# Side-chain replacements in a minibinder against ApaG

Target, the bacterial Co2+/Mg2+ efflux protein ApaG: MVSYVETTNEIEVTVRPVYLDGQSDLMNRRFVFGYFVRIDNNGFEEVQLLRRHWHIRDGNGQTREVEGEGVIGIQPLIGVGEFHEYNSFCVLGSFEGSMHGTYLMERTSGERFKVNIPRFFLTAAAN

Starting design, a 69-residue minibinder: FNLDIVENLLRDGLRILRGMEPSAERDRLLREVERHIRRVRRDKGASEERQNRLLRRIFKTLSKIPGFI

The two are predicted to dock like this:
């Protein structure tokens, strides 16, 4: 199990990917990867996560971008010294790839800034 | 990802779908997700093989819901 961590403006993003072997469908080249995200606010102001922007690289040569409001249907408020956690998943058409991106955050002042999501690698376990 | 995490993902899917504009596809996905939640609860004692088949169907359904990634 591997964790990927990056801090931007005192906001720490941790990601832990996992291959979901039993939920994948190799006959149809569906490789399912779960990922856990934790976002820690180590700064001095409350922030709200407004949008996410993902870049997804698939080992079959395909790339995708996903950009939208919130995470998993919500725009969490993350107080000073607090955190937000969520699980999600990504399906690749090959046994490996990577993801990276940004969150758009807003301070109580209305100032908006981007927080980096560390690049993390997705790889199916070899059998 | 255990059955509890997958059930939580299904509930997250309901939240996303309920916030979308009504459409035939959205309504169909709502019914699929609700059915999967019942199946997860019903199949807790089932074999690993049967649970994995259910989970594969669940992830197919969840893949159709925008906003999950």
């Amino acid at each position: 199990m591997v964790s990927y961590v990056e801090t931007t403006n005192e906001i720490e993003v941790t990601v832990r990917p996992v291959y979901l072997d039993g939920q994948s469908d190799l006959m149809n080249r569906r490789f399912v990867f779960g990922y856990f995200v934790r976002i820690d606010n180590n700064g001095f102001e409350e922030v709200q996560l407004l949008r996410r922007h993902w870049h997804i690289r698939d080992g079959n040569g395909q790339t995708r971008e996903v950009e939208g409001e919130g995470v998993i249907g919500i725009q969490p408020l993350i107080g000073v010294g607090e955190f937000h956690e969520y699980n999600s998943f990504c399906v690749l058409g090959s046994f490996e790839g990577s993801m990276h991106g940004t969150y758009l955050m807003e301070r109580t002042s209305g100032e908006r800034f981007k927080v980096n999501i560390p690049r993390f690698f997705l790889t199916a376990a070899a059998n | 990802f255990n059955l509890d995490i997958v059930e939580n993902l299904l509930r997250d899917g309901l939240r996303i779908l309920r916030g979308m504009e009504p459409s035939a596809e959205r309504d169909r996905l709502l019914r699929e997700v609700e059915r999967h939640i019942r199946r997860v609860r019903r199949d807790k004692g089932a074999s690993e093989e049967r649970q994995n088949r259910l989970l594969r169907r669940i992830f197919k359904t969840l893949s159709k819901i925008p906003g999950f990634i």

The site on ApaG was a surface of β-strands bordered by loops. The binder's N-terminus and helix 1 faced target V18, N87 and the I72–I74 loop. Helix 3 lay across target L20, Q23, V32 and F89, and the C-terminal tail reached target W54, I56 and V66.

All structures and outcomes here were computed, by scoring predicted interfaces, and none was measured. Each variant was made from and compared with the parent, meaning the best design up to that point, and only a superior variant replaced it.

## Contacts along the helices and tail

In helix 3, S63Y replaced a serine that hydrogen-bonded to target R30. The variant was inferior by the score. The tyrosine rested against target V91 instead, which apparently did not repay the lost hydrogen bond.

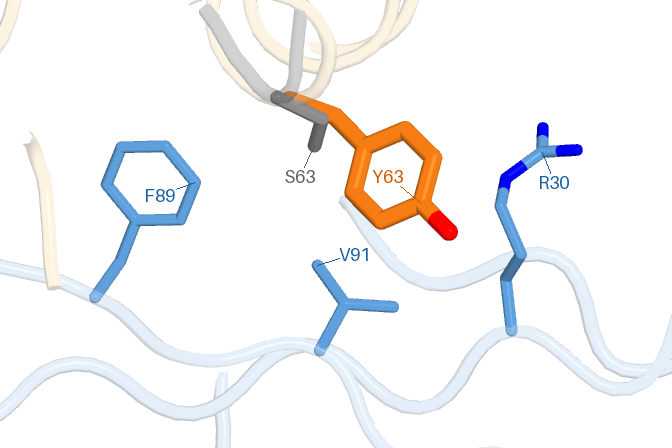
S63Y is shown with the old side chain in gray, the new one in orange, and target R30, F89 and V91 in blue. The close-ups each come from a single predicted structure, whose polar contacts are dashed; the discussion ignores those that don't recur across predictions.

R15V changed a helix 1 arginine that hydrogen-bonded to the backbone of target I72 and lay against target I74. It was predicted to be severely damaging. No reliable binding pose emerged. Valine is short, cannot form that bond and is less suited to a helix, any of which may have contributed.

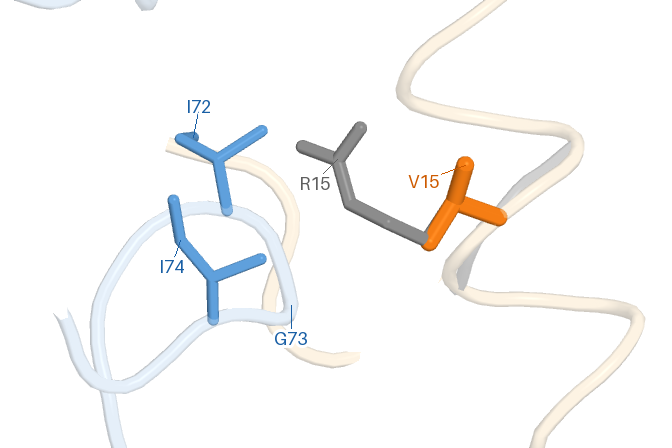
The R15V variant is laid onto the parent's pose beside target I72, G73 and I74.

K60Y+F68Y+I69V altered helix 3 and the tail together. K60 had grazed target R30, while F68 contacted target I72 and F89 and made a backbone hydrogen bond to target S88. I69 sat against target W54, I56 and V66, with its backbone bonded to target R52. Predicted binding was stronger, and this variant became the parent.

Y60 hydrogen-bonded to target D25 and leaned on both D25 and R30. Y68 lost the contact with target I72 but added a backbone bond to target Y35, and V69 kept the isoleucine's partners. This comparison alone could not divide the credit.

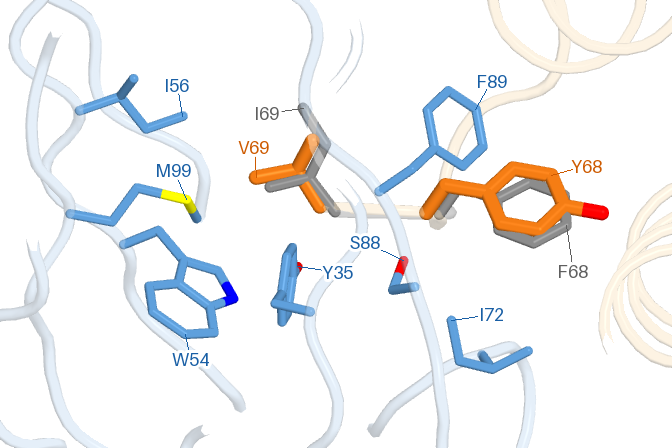
I69V and F68Y are shown among target Y35, W54, I56, I72, S88 and F89.

Y60R then exchanged the tyrosine that lay against target D25 and R30. The result was superior by the score and was carried forward. R60 formed a salt bridge with target D25, an attraction that in this parent probably outweighed the nearby positive charge of target R30.

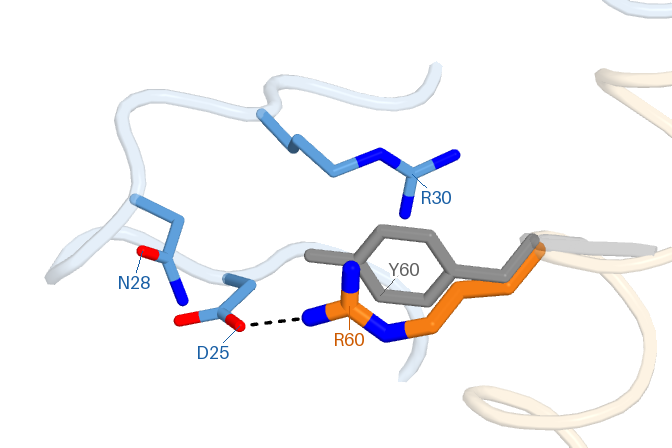
Y60R is shown beside target D25, N28 and R30.

## The middle of helix 3 and its surroundings

R15K+L55I+F59I changed the arginine at the target's I72 loop, a leucine against target Q23, and a phenylalanine spanning target L20, Q23, V32 and F89. Predicted binding was much weaker. K15 only brushed the loop, I55 still met target Q23, and I59 no longer reached target L20. Binder F1 and L9 also lost contact with target N87. Although each replacement kept its chemical class, changes in reach and shape probably mattered.

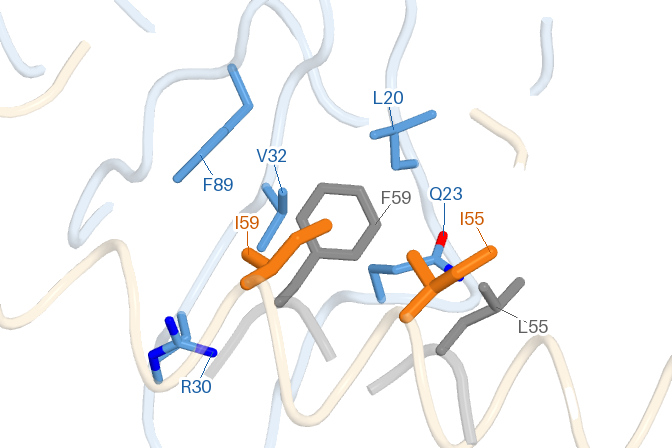
F59I and L55I are shown with target L20, Q23, R30, V32 and F89.

R56E+F59P+R60L replaced the same phenylalanine and two arginines: R56, which bonded to the backbone of target G22 and touched target Q23, and R60, the partner of target D25. The combination was predicted to be very harmful, and the binder could not be placed with confidence. Proline may have distorted helix 3, although its effect was not separated from the loss of the arginines.

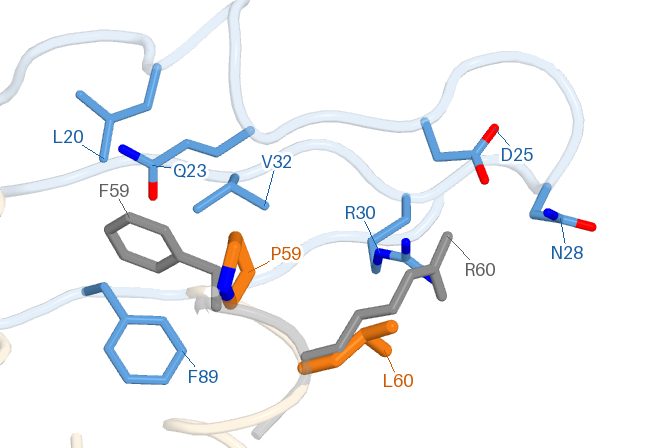
F59P and R60L are shown near target L20, Q23, D25, R30, V32 and F89.

## The terminal loops and neighboring helices

G67A added a methyl group to a tail residue that only skimmed target R52 and I72. This variant was inferior by the score. A67 made little contact itself, but binder Y68 lost its backbone bonds to target Y35 and S88, while V69 gained one to S88. Glycine's flexibility may have allowed a better tail conformation.

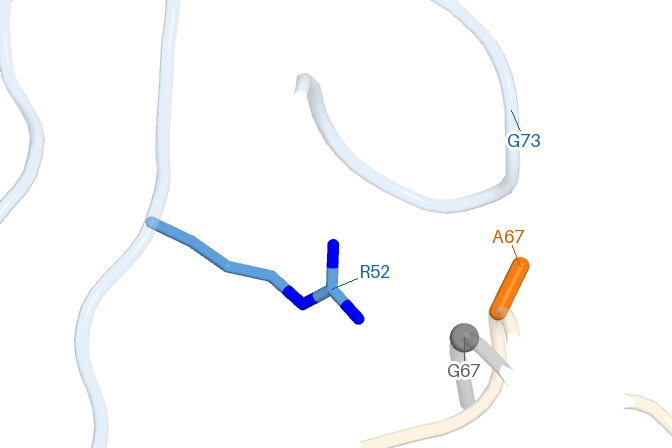
G67A is shown beside target R52 and G73.

R60W+G67E+Y68S replaced that glycine, the arginine paired with target D25, and the tyrosine lying on target F89. It was far inferior by the score and yielded no trustworthy pose. Losing a salt bridge, tail flexibility and an aromatic ring at once left several plausible causes.

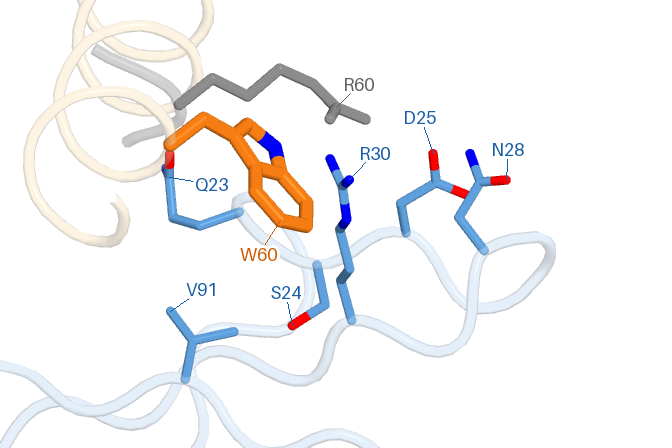
R60W is shown with target Q23, S24, D25, N28, R30 and V91.

In F1S+D12A+R60K, the original F1 had nestled among target V18, L20, G34 and N87, D12 had touched target I72, and R60 had paired with target D25. Predicted binding fell sharply. S1 found no stable partner, A12 still touched target I72, and K60 made no salt bridge. Losses at either position 1 or position 60 could have contributed.

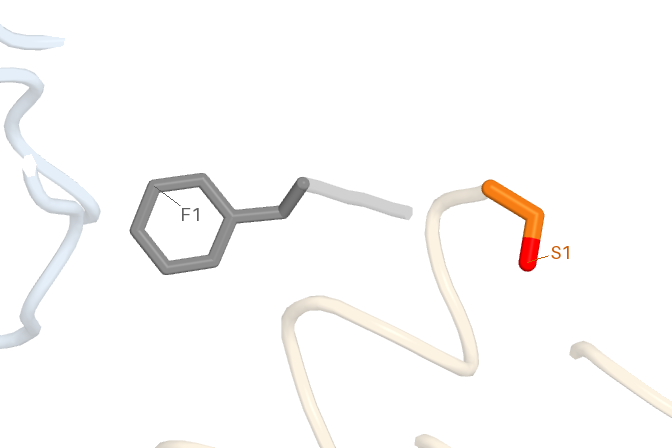
F1S is shown with the old binder laid onto the new pose and no target residue close enough to draw.

V69I restored the starting residue at the C-terminus, where valine contacted target W54, I56 and V66. The reversal was predicted to be harmful. Isoleucine kept the first two contacts but lost target V66, and binder Y68 lost its backbone bond to target Y35. The smaller valine seemed to fit this hydrophobic patch better, suggesting that I69V had contributed to the earlier gain.

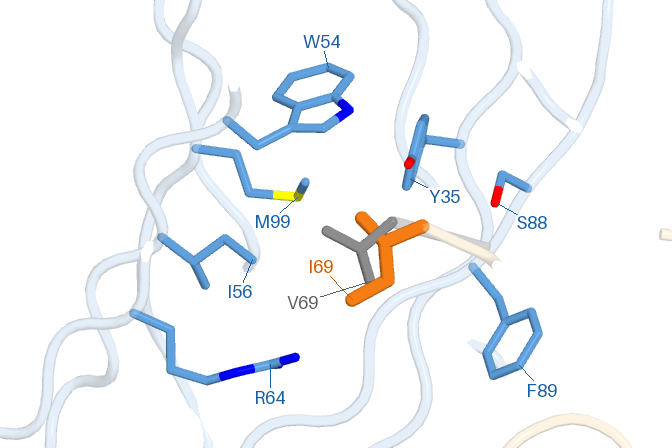
V69I is shown among target Y35, W54, I56, R64, S88 and F89.

R15E reversed the charge of the residue bonded to the backbone of target I72. Predicted binding was weaker. E15 made no lasting target contact, and hydrogen bonds from binder S63 and Y68 also disappeared. A likely reason was that glutamate cannot donate a hydrogen bond to a backbone carbonyl. The contacts did not explain why it cost less than valine had.

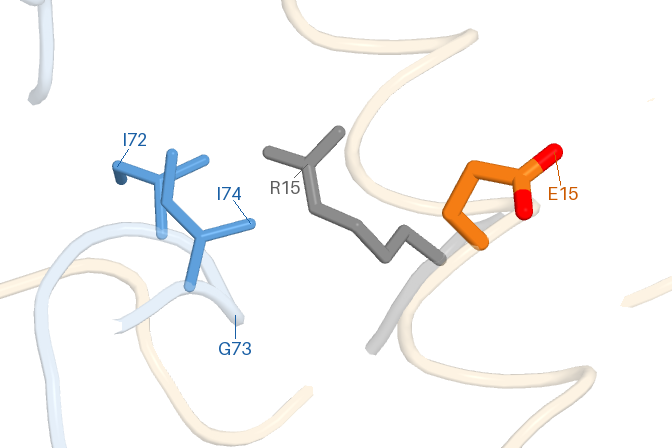
R15E is shown beside target I72, G73 and I74.

## The aromatic contacts

I5F+F59Y+Y68E changed I5, which touched target N87, along with two rings that both lay against target F89. The set was predicted to be highly damaging, and no dependable complex was obtained. Crowding at positions 5 and 59, or a charge in place of the ring at 68, might have been responsible.

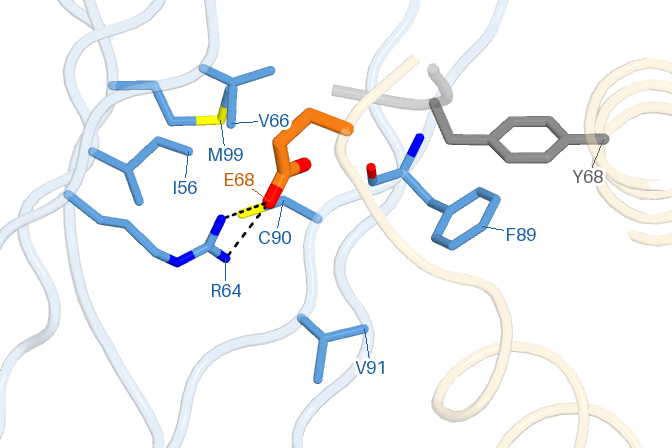
Y68E is shown with target I56, R64, V66, F89 and V91.

F1M put a flexible hydrophobic chain in place of the ring among target V18, L20, G34 and N87. The variant was far inferior by the score. The methionine held no steady contact, and the distant salt bridge from binder R60 to target D25 was lost too. Hydrophobicity alone therefore seemed insufficient at position 1.

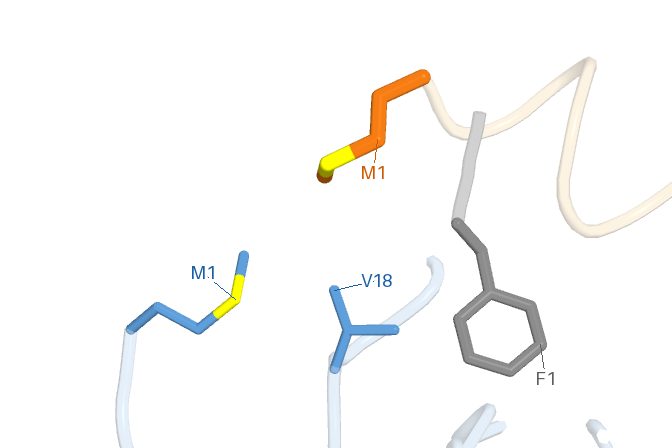
F1M is shown near the target's own M1 and V18, with the old binder laid onto the new pose.

F59K replaced only the ring that spanned target L20, Q23, V32 and F89. Predicted binding was much weaker, and the binder's position became uncertain. Lysine probably both removed a broad packing surface and brought a charge into a largely nonpolar patch.

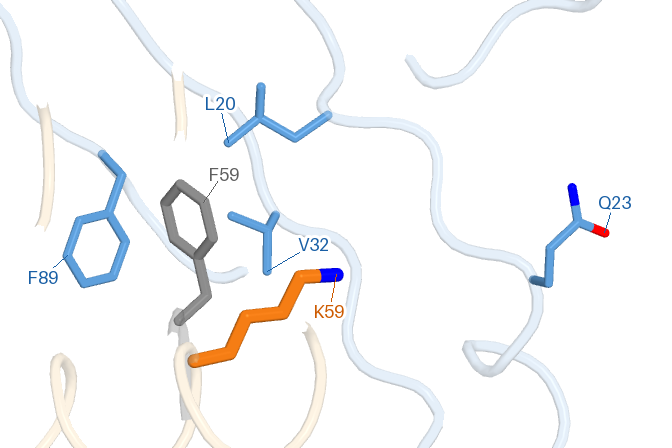
F59K is shown with target L20, Q23, V32 and F89.

F1Y added a hydroxyl to the N-terminal ring beside target V18, L20, G34 and N87. It was predicted to be harmful, though less so than methionine. Y1 kept the first three contacts, lost target N87, and hydrogen-bonded to the backbones of target Y35 and S88. The new bonds may not have covered the cost of taking the hydroxyl out of water.

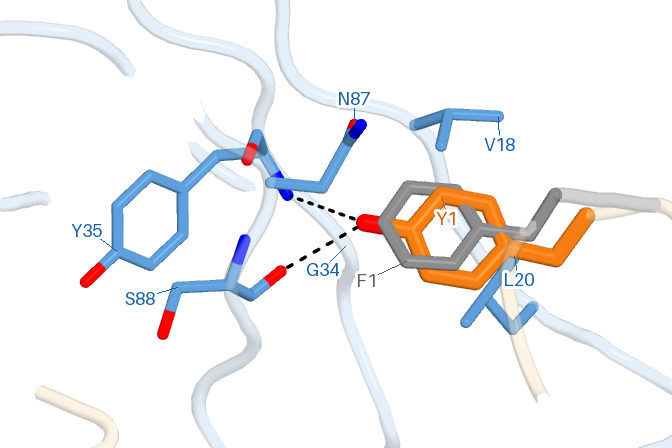
F1Y is shown among target V18, L20, G34, Y35, N87 and S88.

## Helix positions facing the target's loops

N52S shortened a helix 3 residue that made only glancing contact with target G22 and Q23. The replacement was predicted to be harmless, with essentially no change, so the parent was retained. S52 just brushed target G22, consistent with a position that contributed little in this parent.

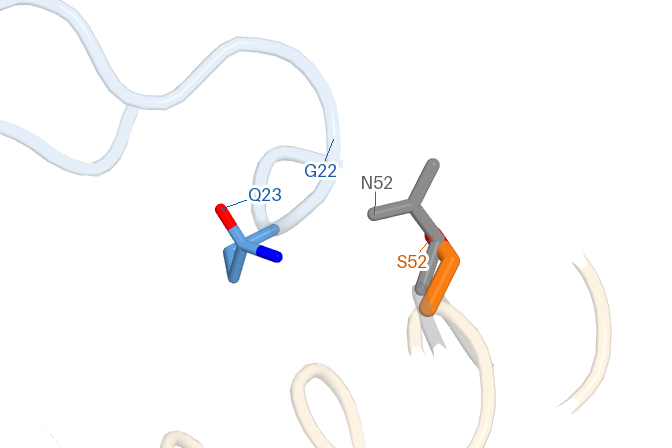
N52S is shown beside target G22 and Q23.

D12G removed the helix 1 side chain that rested on target I72. It was predicted to be advantageous, and the variant became the parent. G12 scarcely touched I72, but binder R15 gained contact with target G73, Y68 met target I72, and G67 made a backbone bond to target R52. In exchange, binder L9 left target N87, and Y68 lost its backbone bonds. Removing a carboxylate beside a hydrophobic residue may have let the neighbors settle better, despite glycine's usual cost in a helix.

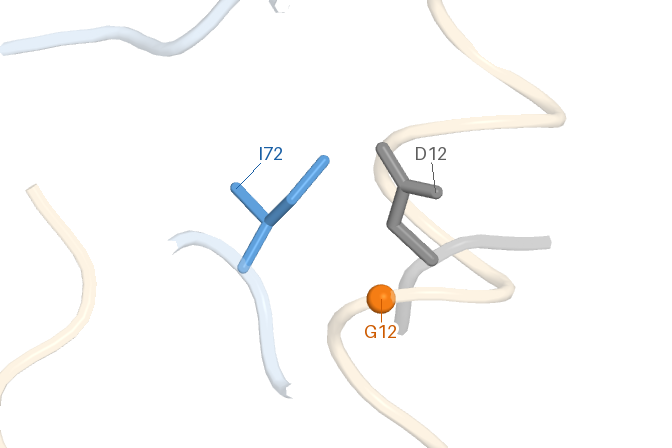
D12G is shown next to target I72.

I16T+N52S+L62V shrank three side chains. I16 had contacted target I72, N52 now hydrogen-bonded to target Q23, and L62 lay on target F89. The variant was far inferior by the score. T16 lost steady contact, S52 only grazed target Q23, and V62 still reached target F89. Lost packing at position 16 was a plausible cause but was not isolated, and N52S need not have remained harmless in this parent.

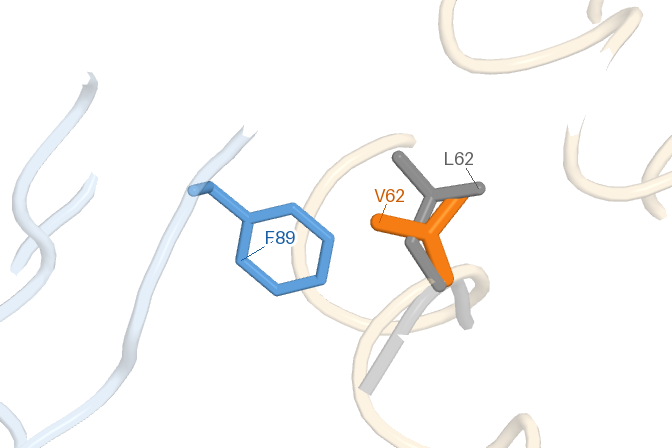
L62V is shown against target F89.

R60Y returned tyrosine to the position where arginine paired with target D25, close to target R30. Predicted binding was about the same, and the parent kept R60. Y60 made only faint contact with target R30, so relief from charge repulsion may have offset the lost salt bridge. Arginine's earlier advantage apparently depended on the rest of the design.

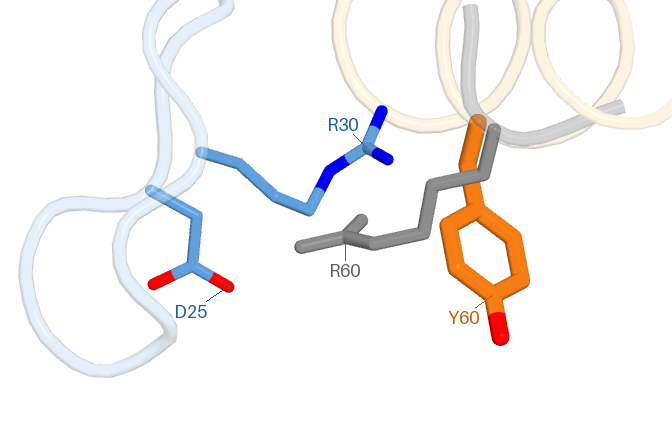
R60Y is shown beside target D25 and R30.

## The interface as a whole

The best design carried D12G+K60R+F68Y+I69V. It was far superior to the start by the score, and its interface was predicted with confidence.

Its sequence: FNLDIVENLLRGGLRILRGMEPSAERDRLLREVERHIRRVRRDKGASEERQNRLLRRIFRTLSKIPGYV

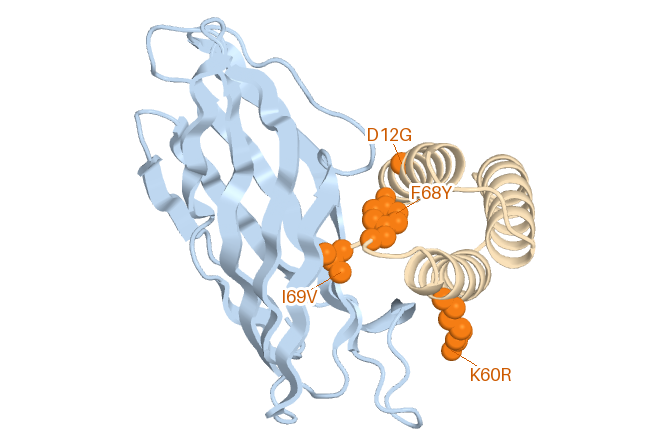
The final complex is shown with the target in pale blue, the binder in pale orange, and side chains that differ from the start as orange spheres.

Against ApaG, the predictions favored phenylalanine at two binder positions: F1 against target V18, L20 and G34, and F59 against target L20, V32 and F89. They also favored arginine at 15, bonding to the backbone of the target's I72 loop, and serine at 63, bonding to target R30. In the tail, they preferred a flexible G67 and a compact V69 against target W54, I56 and V66. Support for a ring at 68 and for the hydrophobic I16 and L62 came only from combined replacements.

Glycine was preferred to aspartate at 12, beside target I72. Position 60 accepted either arginine or tyrosine once G12 was present.

The predictions disfavored a flexible chain or an added hydroxyl at 1, valine or glutamate at 15, lysine at 59, and the larger residues tried at 63, 67 and 69. Even a close chemical relative, or one that added hydrogen bonds, could weaken predicted binding.